# Minibinder mutations against an NfeD-like C-terminal domain

The target was an NfeD-like C-terminal domain-containing protein from Oscillatoriales, possibly a single domain of the full protein.

Target sequence: MSINDVETAIVDEQIRPNEPGRVCFENSWWPAKCDRDMTFEPGEVVRVVGIDNITLIVAASFAIDSES

Starting minibinder, 90 residues: SINLYGVRMRPAFRHGDRVLYAVGIPSRALAERAAALFRREGIAALVEEPRPPRPGEPPADVHVNINVRNEDALRAAERIVREIAERAAQ

Predicted structure:
């Protein structure tokens, strides 16, 4: 399986820039963090963009984040 | 993928050549035993308990999340999962 598959998860516990939270994927729960200065609330869909050992690195579900 | 006596091992996330697996196990005691066995084989493992299900949600198992880095580790993980499943059947 290559990197080009889009994997998404649903936030279960809030994820803040310096405080890991948790996501749910197919009835399994995973610690999750974001490398950007962003906060994700429970119920939001996020993309899994990397793995730090067993902690998921997540990002916005679509990478249009230049709105300002 | 293994699904035997309520113990389920499936791939959850792939990133490059690394694959994280979710191993669903119906009891906390068996999950902790599985995690210890994975760690003895050099497989990173973390026990995660689900939230209580919301009304209408199916219940979720305790999971052992594992980071499998090669074929030897995969074979070891599969053997451990089968052993745990046999204990769950007892």
């Amino acid at each position: 399986m290559s990197i080009n598959d889009v994997e998404t998860a649903i936030v279960d516990e809030q994820i803040r820039p310096n405080e890991p939270g948790r996501v749910c994927f197919e009835n399994s729960w995973w610690p999750a963090k974001c490398d950007r200065d962003m906060t994700f609330e429970p119920g939001e869909v996020v993309r899994v963009v990397g793995i730090d050992n067993i902690t998921l690195i997540v990002a916005a579900s679509f990478a249009i984040d230049s709105e300002s | 993928s293994i699904n035997l006596y309520g113990v389920r091992m499936r791939p959850a996330f792939r990133h490059g050549d690394r694959v994280l697996y979710a191993v669903g196990i119906p009891s906390r005691a068996l999950a902790e035993r599985a995690a210890a066995l994975f760690r003895r084989e050099g497989i990173a493992a973390l026990v995660e308990e689900p939230r209580p299900p919301r009304p209408g949600e199916p219940p979720a198992d305790v999971h052992v999340n594992i980071n499998v880095r090669n074929e030897d580790a995969l074979r070891a993980a599969e053997r451990i999962v089968r052993e745990i499943a046999e204990r769950a059947a007892q």

The site lay mostly on the target's strands, where Phe25, Trp29, Trp30, Pro31 and Ile51 formed a largely nonpolar surface beside Arg22. The target loops carrying Glu26, Asn53 and Ile54 completed it. All structures and binding effects here were computed rather than measured, and may be mistaken.

Mutations always refer to the binder. Each variant was compared with its parent, the best design up to that point, and its mutations were carried forward only where stated.

## The binder's strands and flanking loops

For the Ala44Thr+His63Glu variant, the predicted binding affinity declined. In a binder loop, Ala44 had only grazed target Asn53 and Ile54, whereas the larger threonine packed against both. On strand 5, Glu63 kept the histidine's packing against target Ser28 and added a hydrogen bond to it. These gains did not explain the decline.

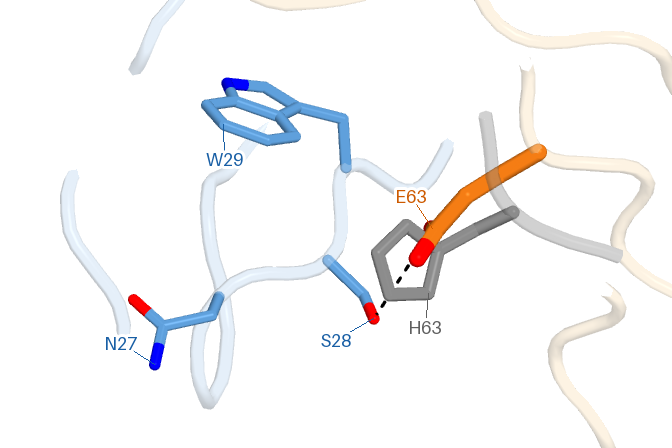
His63Glu, with the old side chain in gray, the new one in orange, and target Asn27, Ser28 and Trp29 in blue. The close-ups each come from a single predicted structure, whose polar contacts are dashed; the description keeps to bonds found in a majority of the models.

Predicted binding after His15Asp was about the same. On strand 2, the histidine had rested against target Gly50 and Ile51, while the smaller aspartate reached only Ile51. Binder Phe13 picked up Gly50 and binder His63 hydrogen-bonded to target Ser28, perhaps offsetting lost loop contacts with target Arg22 and Trp29.

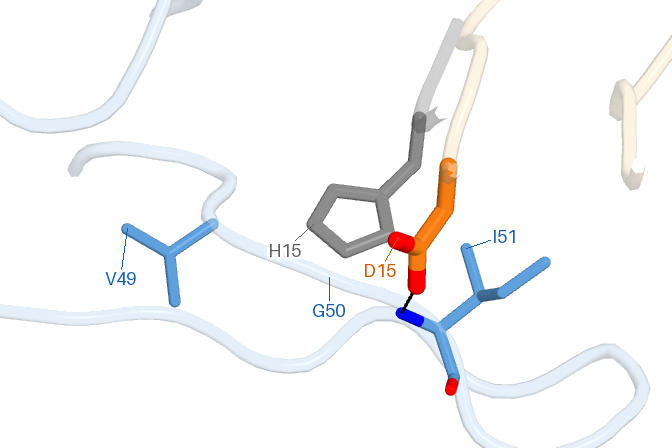
His15Asp beside target Val49, Gly50 and Ile51.

The Val64Ile variant's engagement with the target was predicted to fade. Val64, on strand 5, had made no steady target contact, and with isoleucine the complex could not be modelled reliably. The contacts gave no reason why one extra methyl group should matter.

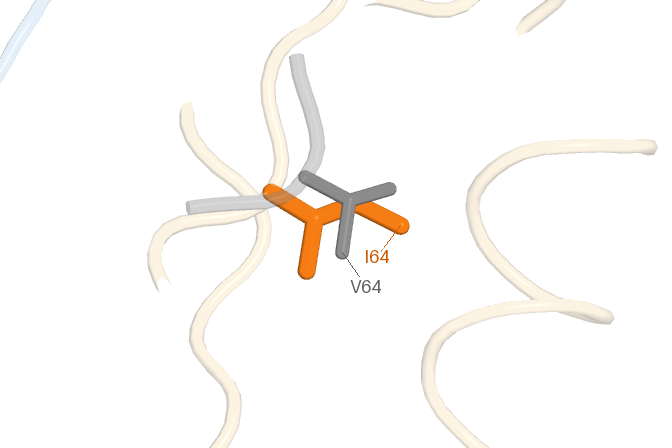
Val64Ile, with no target residue near enough to draw.

In the Gly16Met+Arg51Lys+Asn65Tyr variant, the computed association with the target was weaker than in the parent. In the binder's loops, Gly16 had lacked a steady partner and Arg51 had formed a salt bridge with target Asp12. Asn65, on strand 5, had hydrogen-bonded to the backbone of target Trp29 while packing against Trp30 and Ile54. The variant's placement was uncertain. Tyrosine may have been too bulky there, but its effect was not isolated.

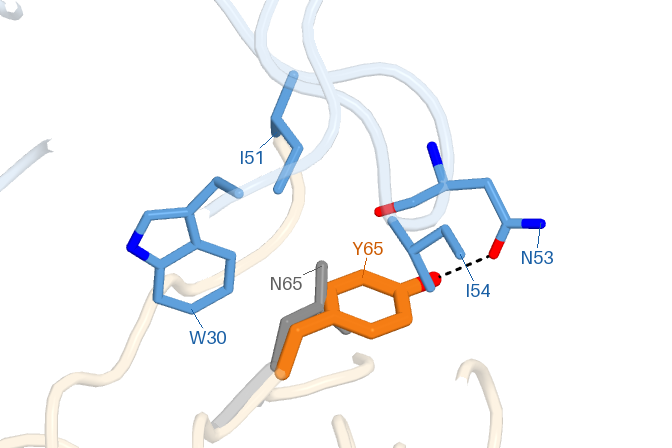
Asn65Tyr near target Trp30, Ile51, Asn53 and Ile54, with the old binder laid onto the new pose.

Against the parent, Arg18Gln+Leu37Arg+His63Glu was predicted to leave binding essentially unchanged. On strand 3, Gln18 packed against target Ile51, which the arginine had only brushed. Position 37, on helix 1, made no steady target contact before or after. Glu63 exchanged packing against target Ser28 for a hydrogen bond, and binder Arg10 also bonded to that serine, with no evident net benefit.

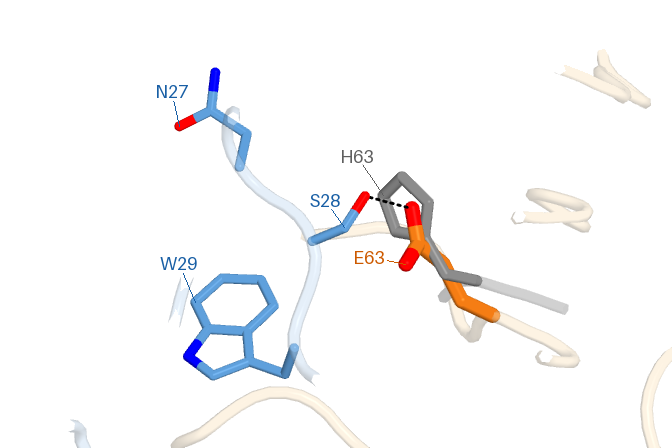
His63Glu beside target Asn27, Ser28 and Trp29.

Glu48Asp was computed to be probably a worse binder. The loop glutamate had formed a salt bridge with target Arg22 and lain against target Trp29 and Pro31, but the variant yielded no dependable arrangement. Aspartate keeps the charge with one methylene less, so it may have reached these partners less easily in this parent.

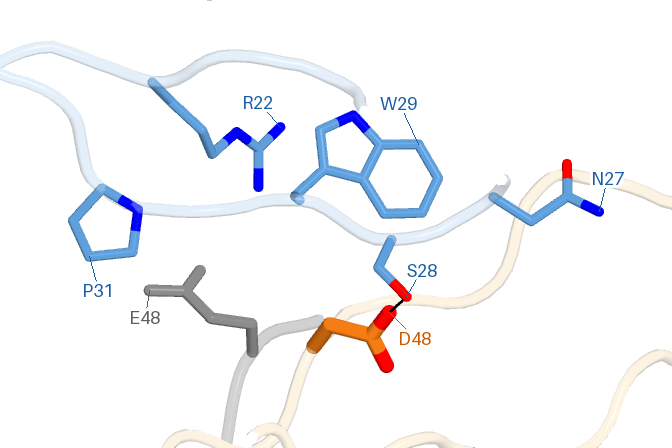
Glu48Asp with target Arg22, Asn27, Ser28, Trp29 and Pro31.

## The surface around target Trp30

For the Ala12Val+His63Glu+Val64Ile variant, the predicted affinity improved. On strand 2, Val12 kept the alanine's contacts with target Phe25 and Trp30 and added Glu26. Glu63 only skimmed target Asn27 and Ser28, giving up the histidine's packing, and position 64 still had no steady partner. Binder Phe13 gained target Asn4 and Gly50, and binder Arg14 gained target Ile3. Fuller packing along strand 2 was a plausible cause, although no variant isolated the valine. All three mutations entered the new parent.

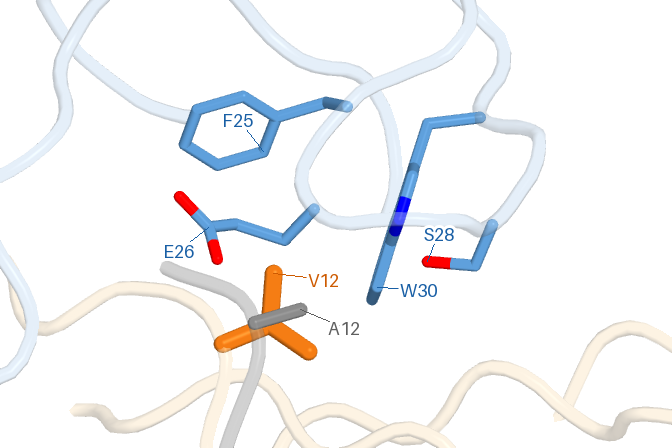
Ala12Val with target Phe25, Glu26, Ser28 and Trp30.

Modelled binding after Asn65Arg was far weaker. The asparagine had fitted against target Trp30 and Ile54 while hydrogen-bonding to the Trp29 backbone. No convincing complex emerged with arginine, suggesting that a long, charged side chain could not replace a compact amide between nonpolar neighbours.

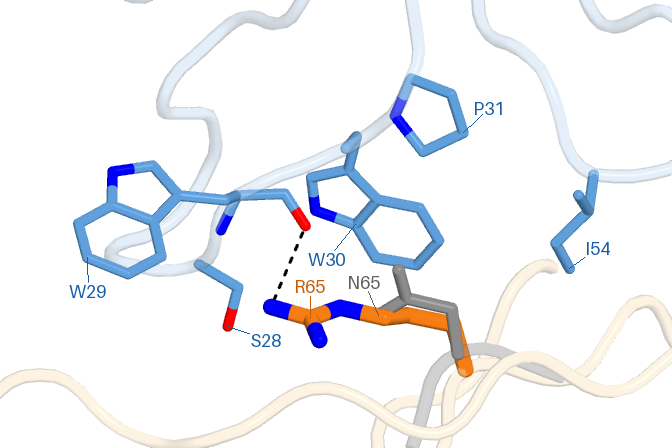
Asn65Arg with target Ser28, Trp29, Trp30, Pro31 and Ile54.

The Leu20Arg variant's engagement was expected to fall sharply. Leu20, on strand 3, had packed against target Trp30 and Ile51, and the variant could not be placed with confidence. Burying a charge against those hydrophobic residues would probably strip it of water without offering a compensating acid.

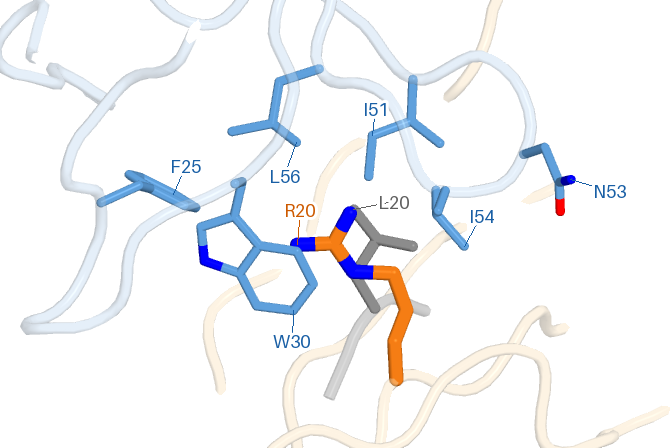
Leu20Arg with target Phe25, Trp30, Ile51, Asn53, Ile54 and Leu56.

In the Leu46Trp variant, the predicted hold on the target was far weaker than in the parent. Leu46, on strand 4, had sat against target Pro31 and Ile54, while tryptophan left the binding geometry unresolved. Both side chains are hydrophobic, so the size and shape of the indole were the likelier problem.

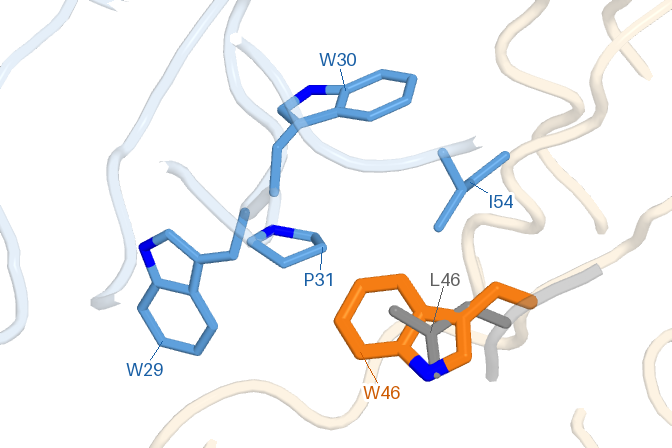
Leu46Trp with target Trp29, Trp30, Pro31 and Ile54.

## The rims at target Arg22 and Asn53

Against the parent, Arg8Ala+His15Asp+Glu48Asp was predicted to make little difference. Position 8, on strand 2, had no steady target contact either way, and Asp15 kept target Ile51 while losing Gly50. Asp48 preserved the glutamate's salt bridge to target Arg22 and its packing against Trp29. The shorter acid could apparently serve in this background, despite its earlier cost.

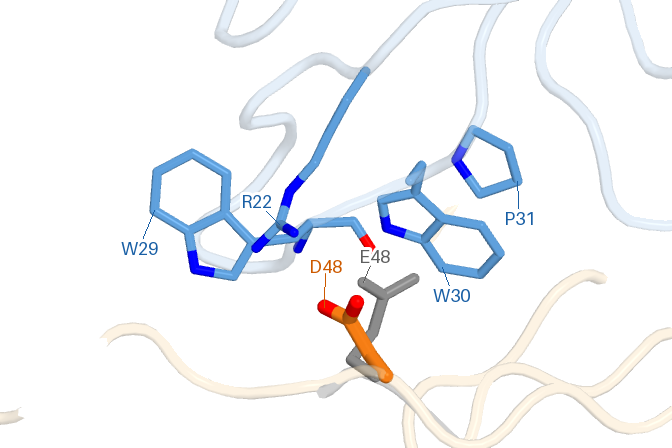
Glu48Asp beside target Arg22, Trp29, Trp30 and Pro31.

For the His15Asp+Ala44Thr variant, the computed affinity improved. Asp15 again retained only target Ile51. Where alanine had scarcely reached, Thr44 packed against target Asn53 and Ile54 and hydrogen-bonded to Asn53, which also gained a bond from binder Asn67. Threonine's hydroxyl and methyl plausibly suited this mixed polar and nonpolar loop. However, it had also appeared in a variant that declined, so any benefit seemed to depend on the accompanying residues. Both mutations were carried forward.

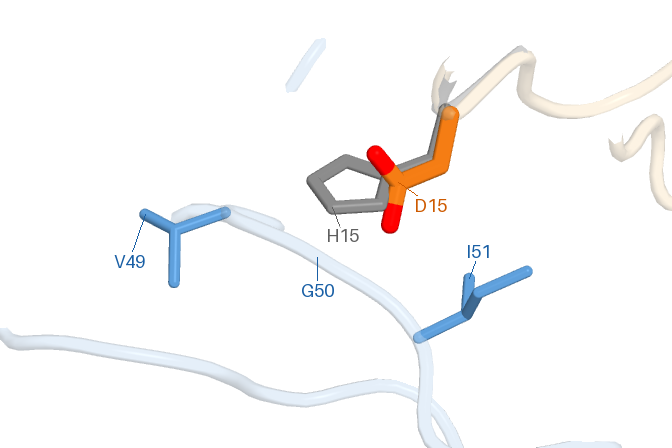
His15Asp with target Val49, Gly50 and Ile51.

Predicted binding after Arg18Val+Glu48Phe+Arg51Thr was far weaker. Val18 kept the arginine's packing against target Ile51. Phe48 lay against target Arg22 and Trp29 but could form no salt bridge, and Thr51 hardly reached Trp29, against which Arg51 had packed. Binder Arg10 gained a hydrogen bond to target Ser28. The lost charge pair was a likely contributor, though the mutations were not separated.

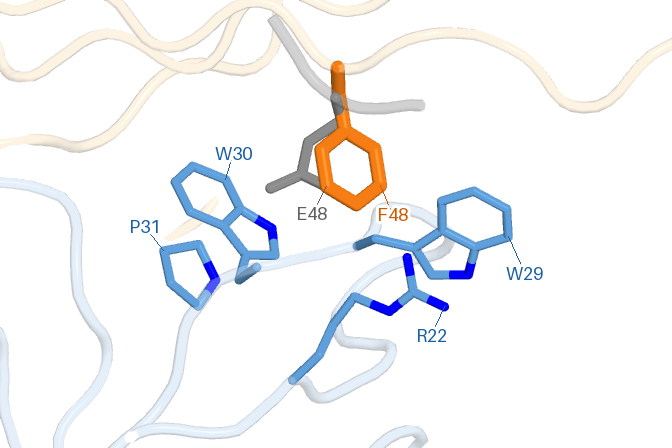
Glu48Phe with target Arg22, Trp29, Trp30 and Pro31.

The Tyr21Phe variant's modelled engagement remained about steady. Both rings, on strand 3, made only glancing contact with target Trp30, so the hydroxyl seemed to contribute little to the interface.

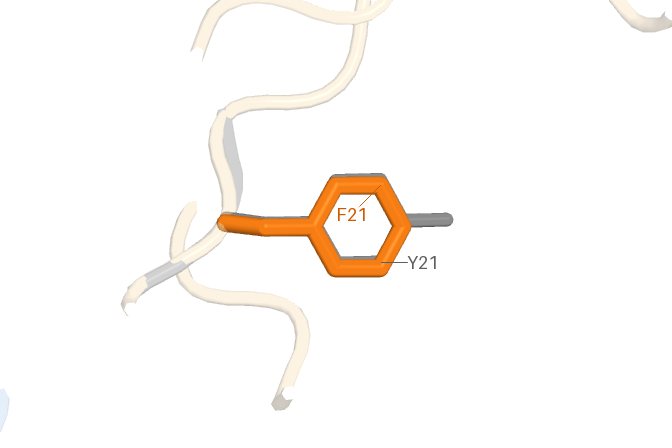
Tyr21Phe, with no target residue within drawing distance.

In the Arg18Gln variant, the predicted association was stronger than in the parent. Arginine had packed against target Ile51, while glutamine only brushed Ile51 and Asn53. Binder Arg69 gained a hydrogen bond to target Asn53 as binder Asn67 lost one. The benefit may have been indirect, with a smaller, neutral residue letting neighbours rearrange. It may also have depended on context, since the earlier combination containing Gln18 had been neutral. This variant became the parent.

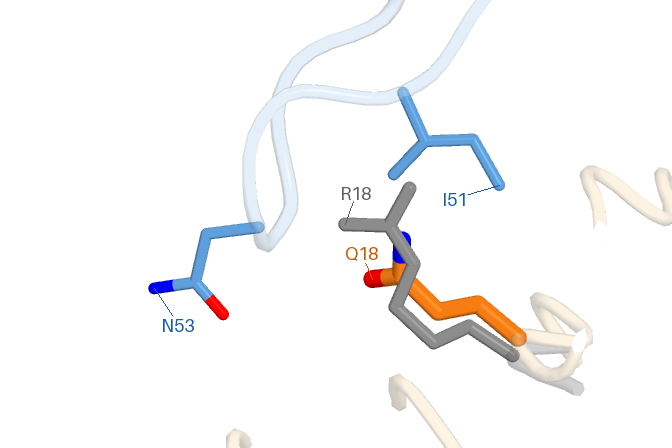
Arg18Gln beside target Ile51 and Asn53.

## Binder strands 2 and 3 and the loop over target Trp29

Against the parent, Val12Asn+Glu48Ser+Ala76Val was predicted to give a far poorer binder. Asn12 kept target Phe25 and Trp30 and bonded to the Phe25 backbone, but lost Glu26. Ser48 gave up the salt bridge to target Arg22 and most of the contact with Trp29. Position 76, on helix 2, had no steady partner either way. Binder Glu63 gained a bond to target Ser28, while binder Arg10 lost one to the target Asn27 backbone. The new hydrogen bonds apparently could not repay these losses.

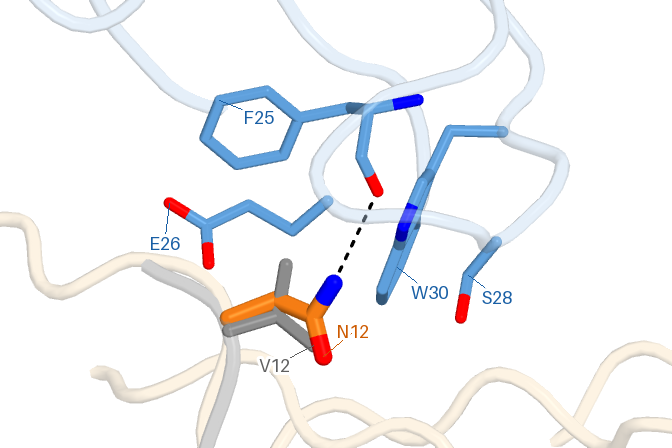
Val12Asn with target Phe25, Glu26, Ser28 and Trp30.

Pro11Ala was computed to be probably a neutral change. The strand 2 proline had packed against target Ile3, and alanine had no steady partner. Binder Phe13 exchanged target Asn4 for Glu7, and binder Arg14 lost its backbone hydrogen bond with Asn4. These contacts near the target's N-terminus therefore seemed dispensable.

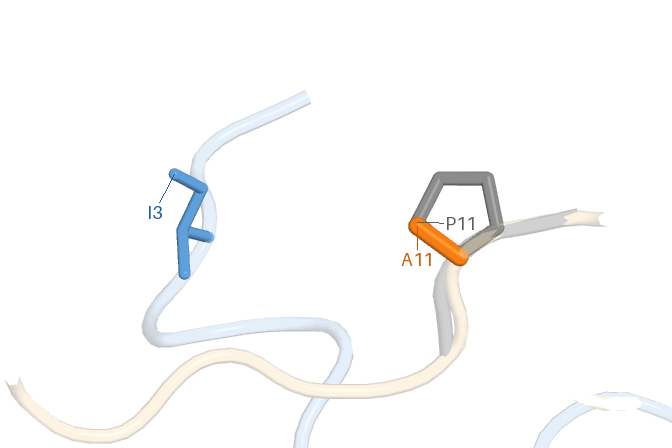
Pro11Ala beside target Ile3.

For the Val12Asn+Glu48Tyr+Asn65Glu variant, the predicted affinity declined steeply. The replaced residues had supplied packing against target Phe25 and Trp30, the salt bridge to Arg22 and the hydrogen bond to the Trp29 backbone. No trustworthy complex was obtained. Losing the acid at binder position 48 and burying one at 65 could both have hurt, but neither was isolated.

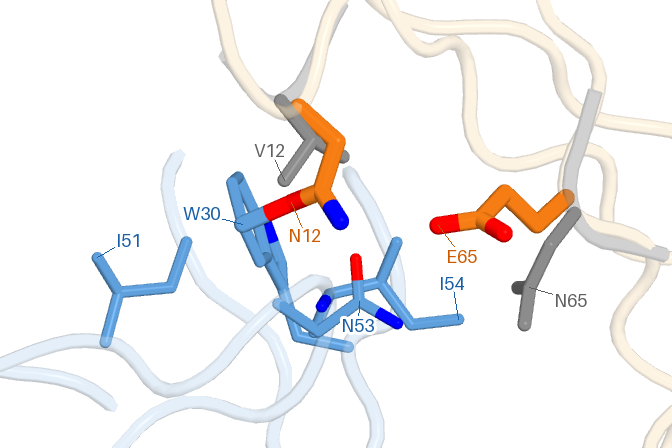
Val12Asn+Asn65Glu with target Trp30, Ile51, Asn53 and Ile54, the old binder being laid onto the new pose.

Computed binding after Asn3Asp+Leu20Val+Glu48Ser was far weaker. Binder position 3, on strand 1, had no steady target contact in either form. Val20 still met target Trp30 and Ile51, though with a smaller side chain. Ser48 traded the target Arg22 salt bridge and Trp29 packing for a bond to the Trp29 backbone. Binder Asp15 and Asn65 gained target Gly50 and Ser28 respectively, while binder Arg10 lost its bond to the target Asn27 backbone. The missing salt bridge was again a suspect, possibly alongside looser packing by valine.

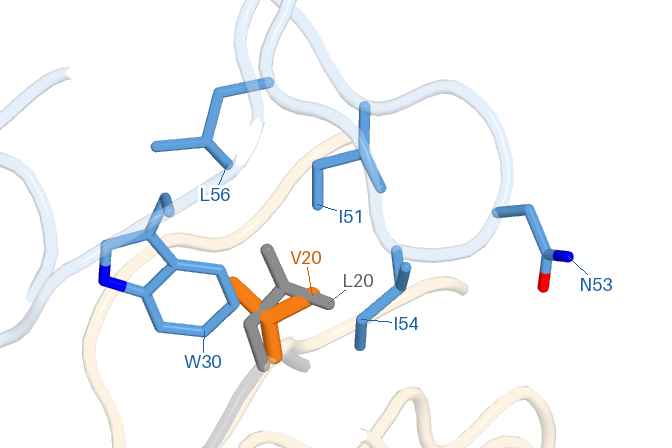
Leu20Val with target Trp30, Ile51, Asn53 and Ile54.

## The whole interface

The best design carried Ala12Val+His15Asp+Arg18Gln+Ala44Thr+His63Glu+Val64Ile. It was predicted to bind far better than the starting design, with a confidently modelled interface.

Final sequence: SINLYGVRMRPVFRDGDQVLYAVGIPSRALAERAAALFRREGITALVEEPRPPRPGEPPADVEININVRNEDALRAAERIVREIAERAAQ

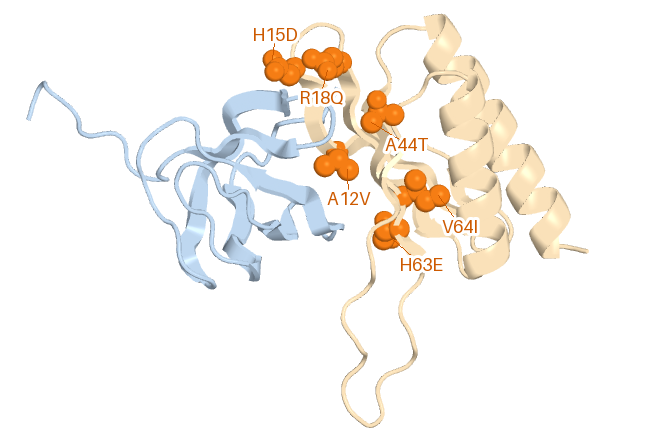
The final complex, with the target in pale blue, the binder in pale orange, and side chains that differ from the start as orange spheres.

The predictions favored medium-sized hydrophobic residues over the target's nonpolar surface: binder Val12 against target Phe25 and Trp30, binder Leu20 against target Trp30 and Ile51, and binder Leu46 against target Pro31 and Ile54. Binder Phe13 packed broadly and binder Arg10 bonded to the target backbone, but neither was varied.

Among polar residues, they favored a compact amide at binder position 65 for the target Trp29 backbone, and an acid at binder position 48 for target Arg22, with glutamate more dependable than aspartate. Near target Ile51 and Asn53, they preferred binder Thr44 together with Asp15, and a neutral Gln18, although these gains appeared to depend on the surrounding sequence.

The predictions argued against arginine at binder positions 20 and 65 and tryptophan at 46, and every combination lacking the acid at 48 fared far worse. Extra hydrogen bonds to target Ser28 never accompanied an improvement. Overall, they favored keeping the hydrophobic centre, the backbone hydrogen bond and the salt bridge intact while making modest changes around them.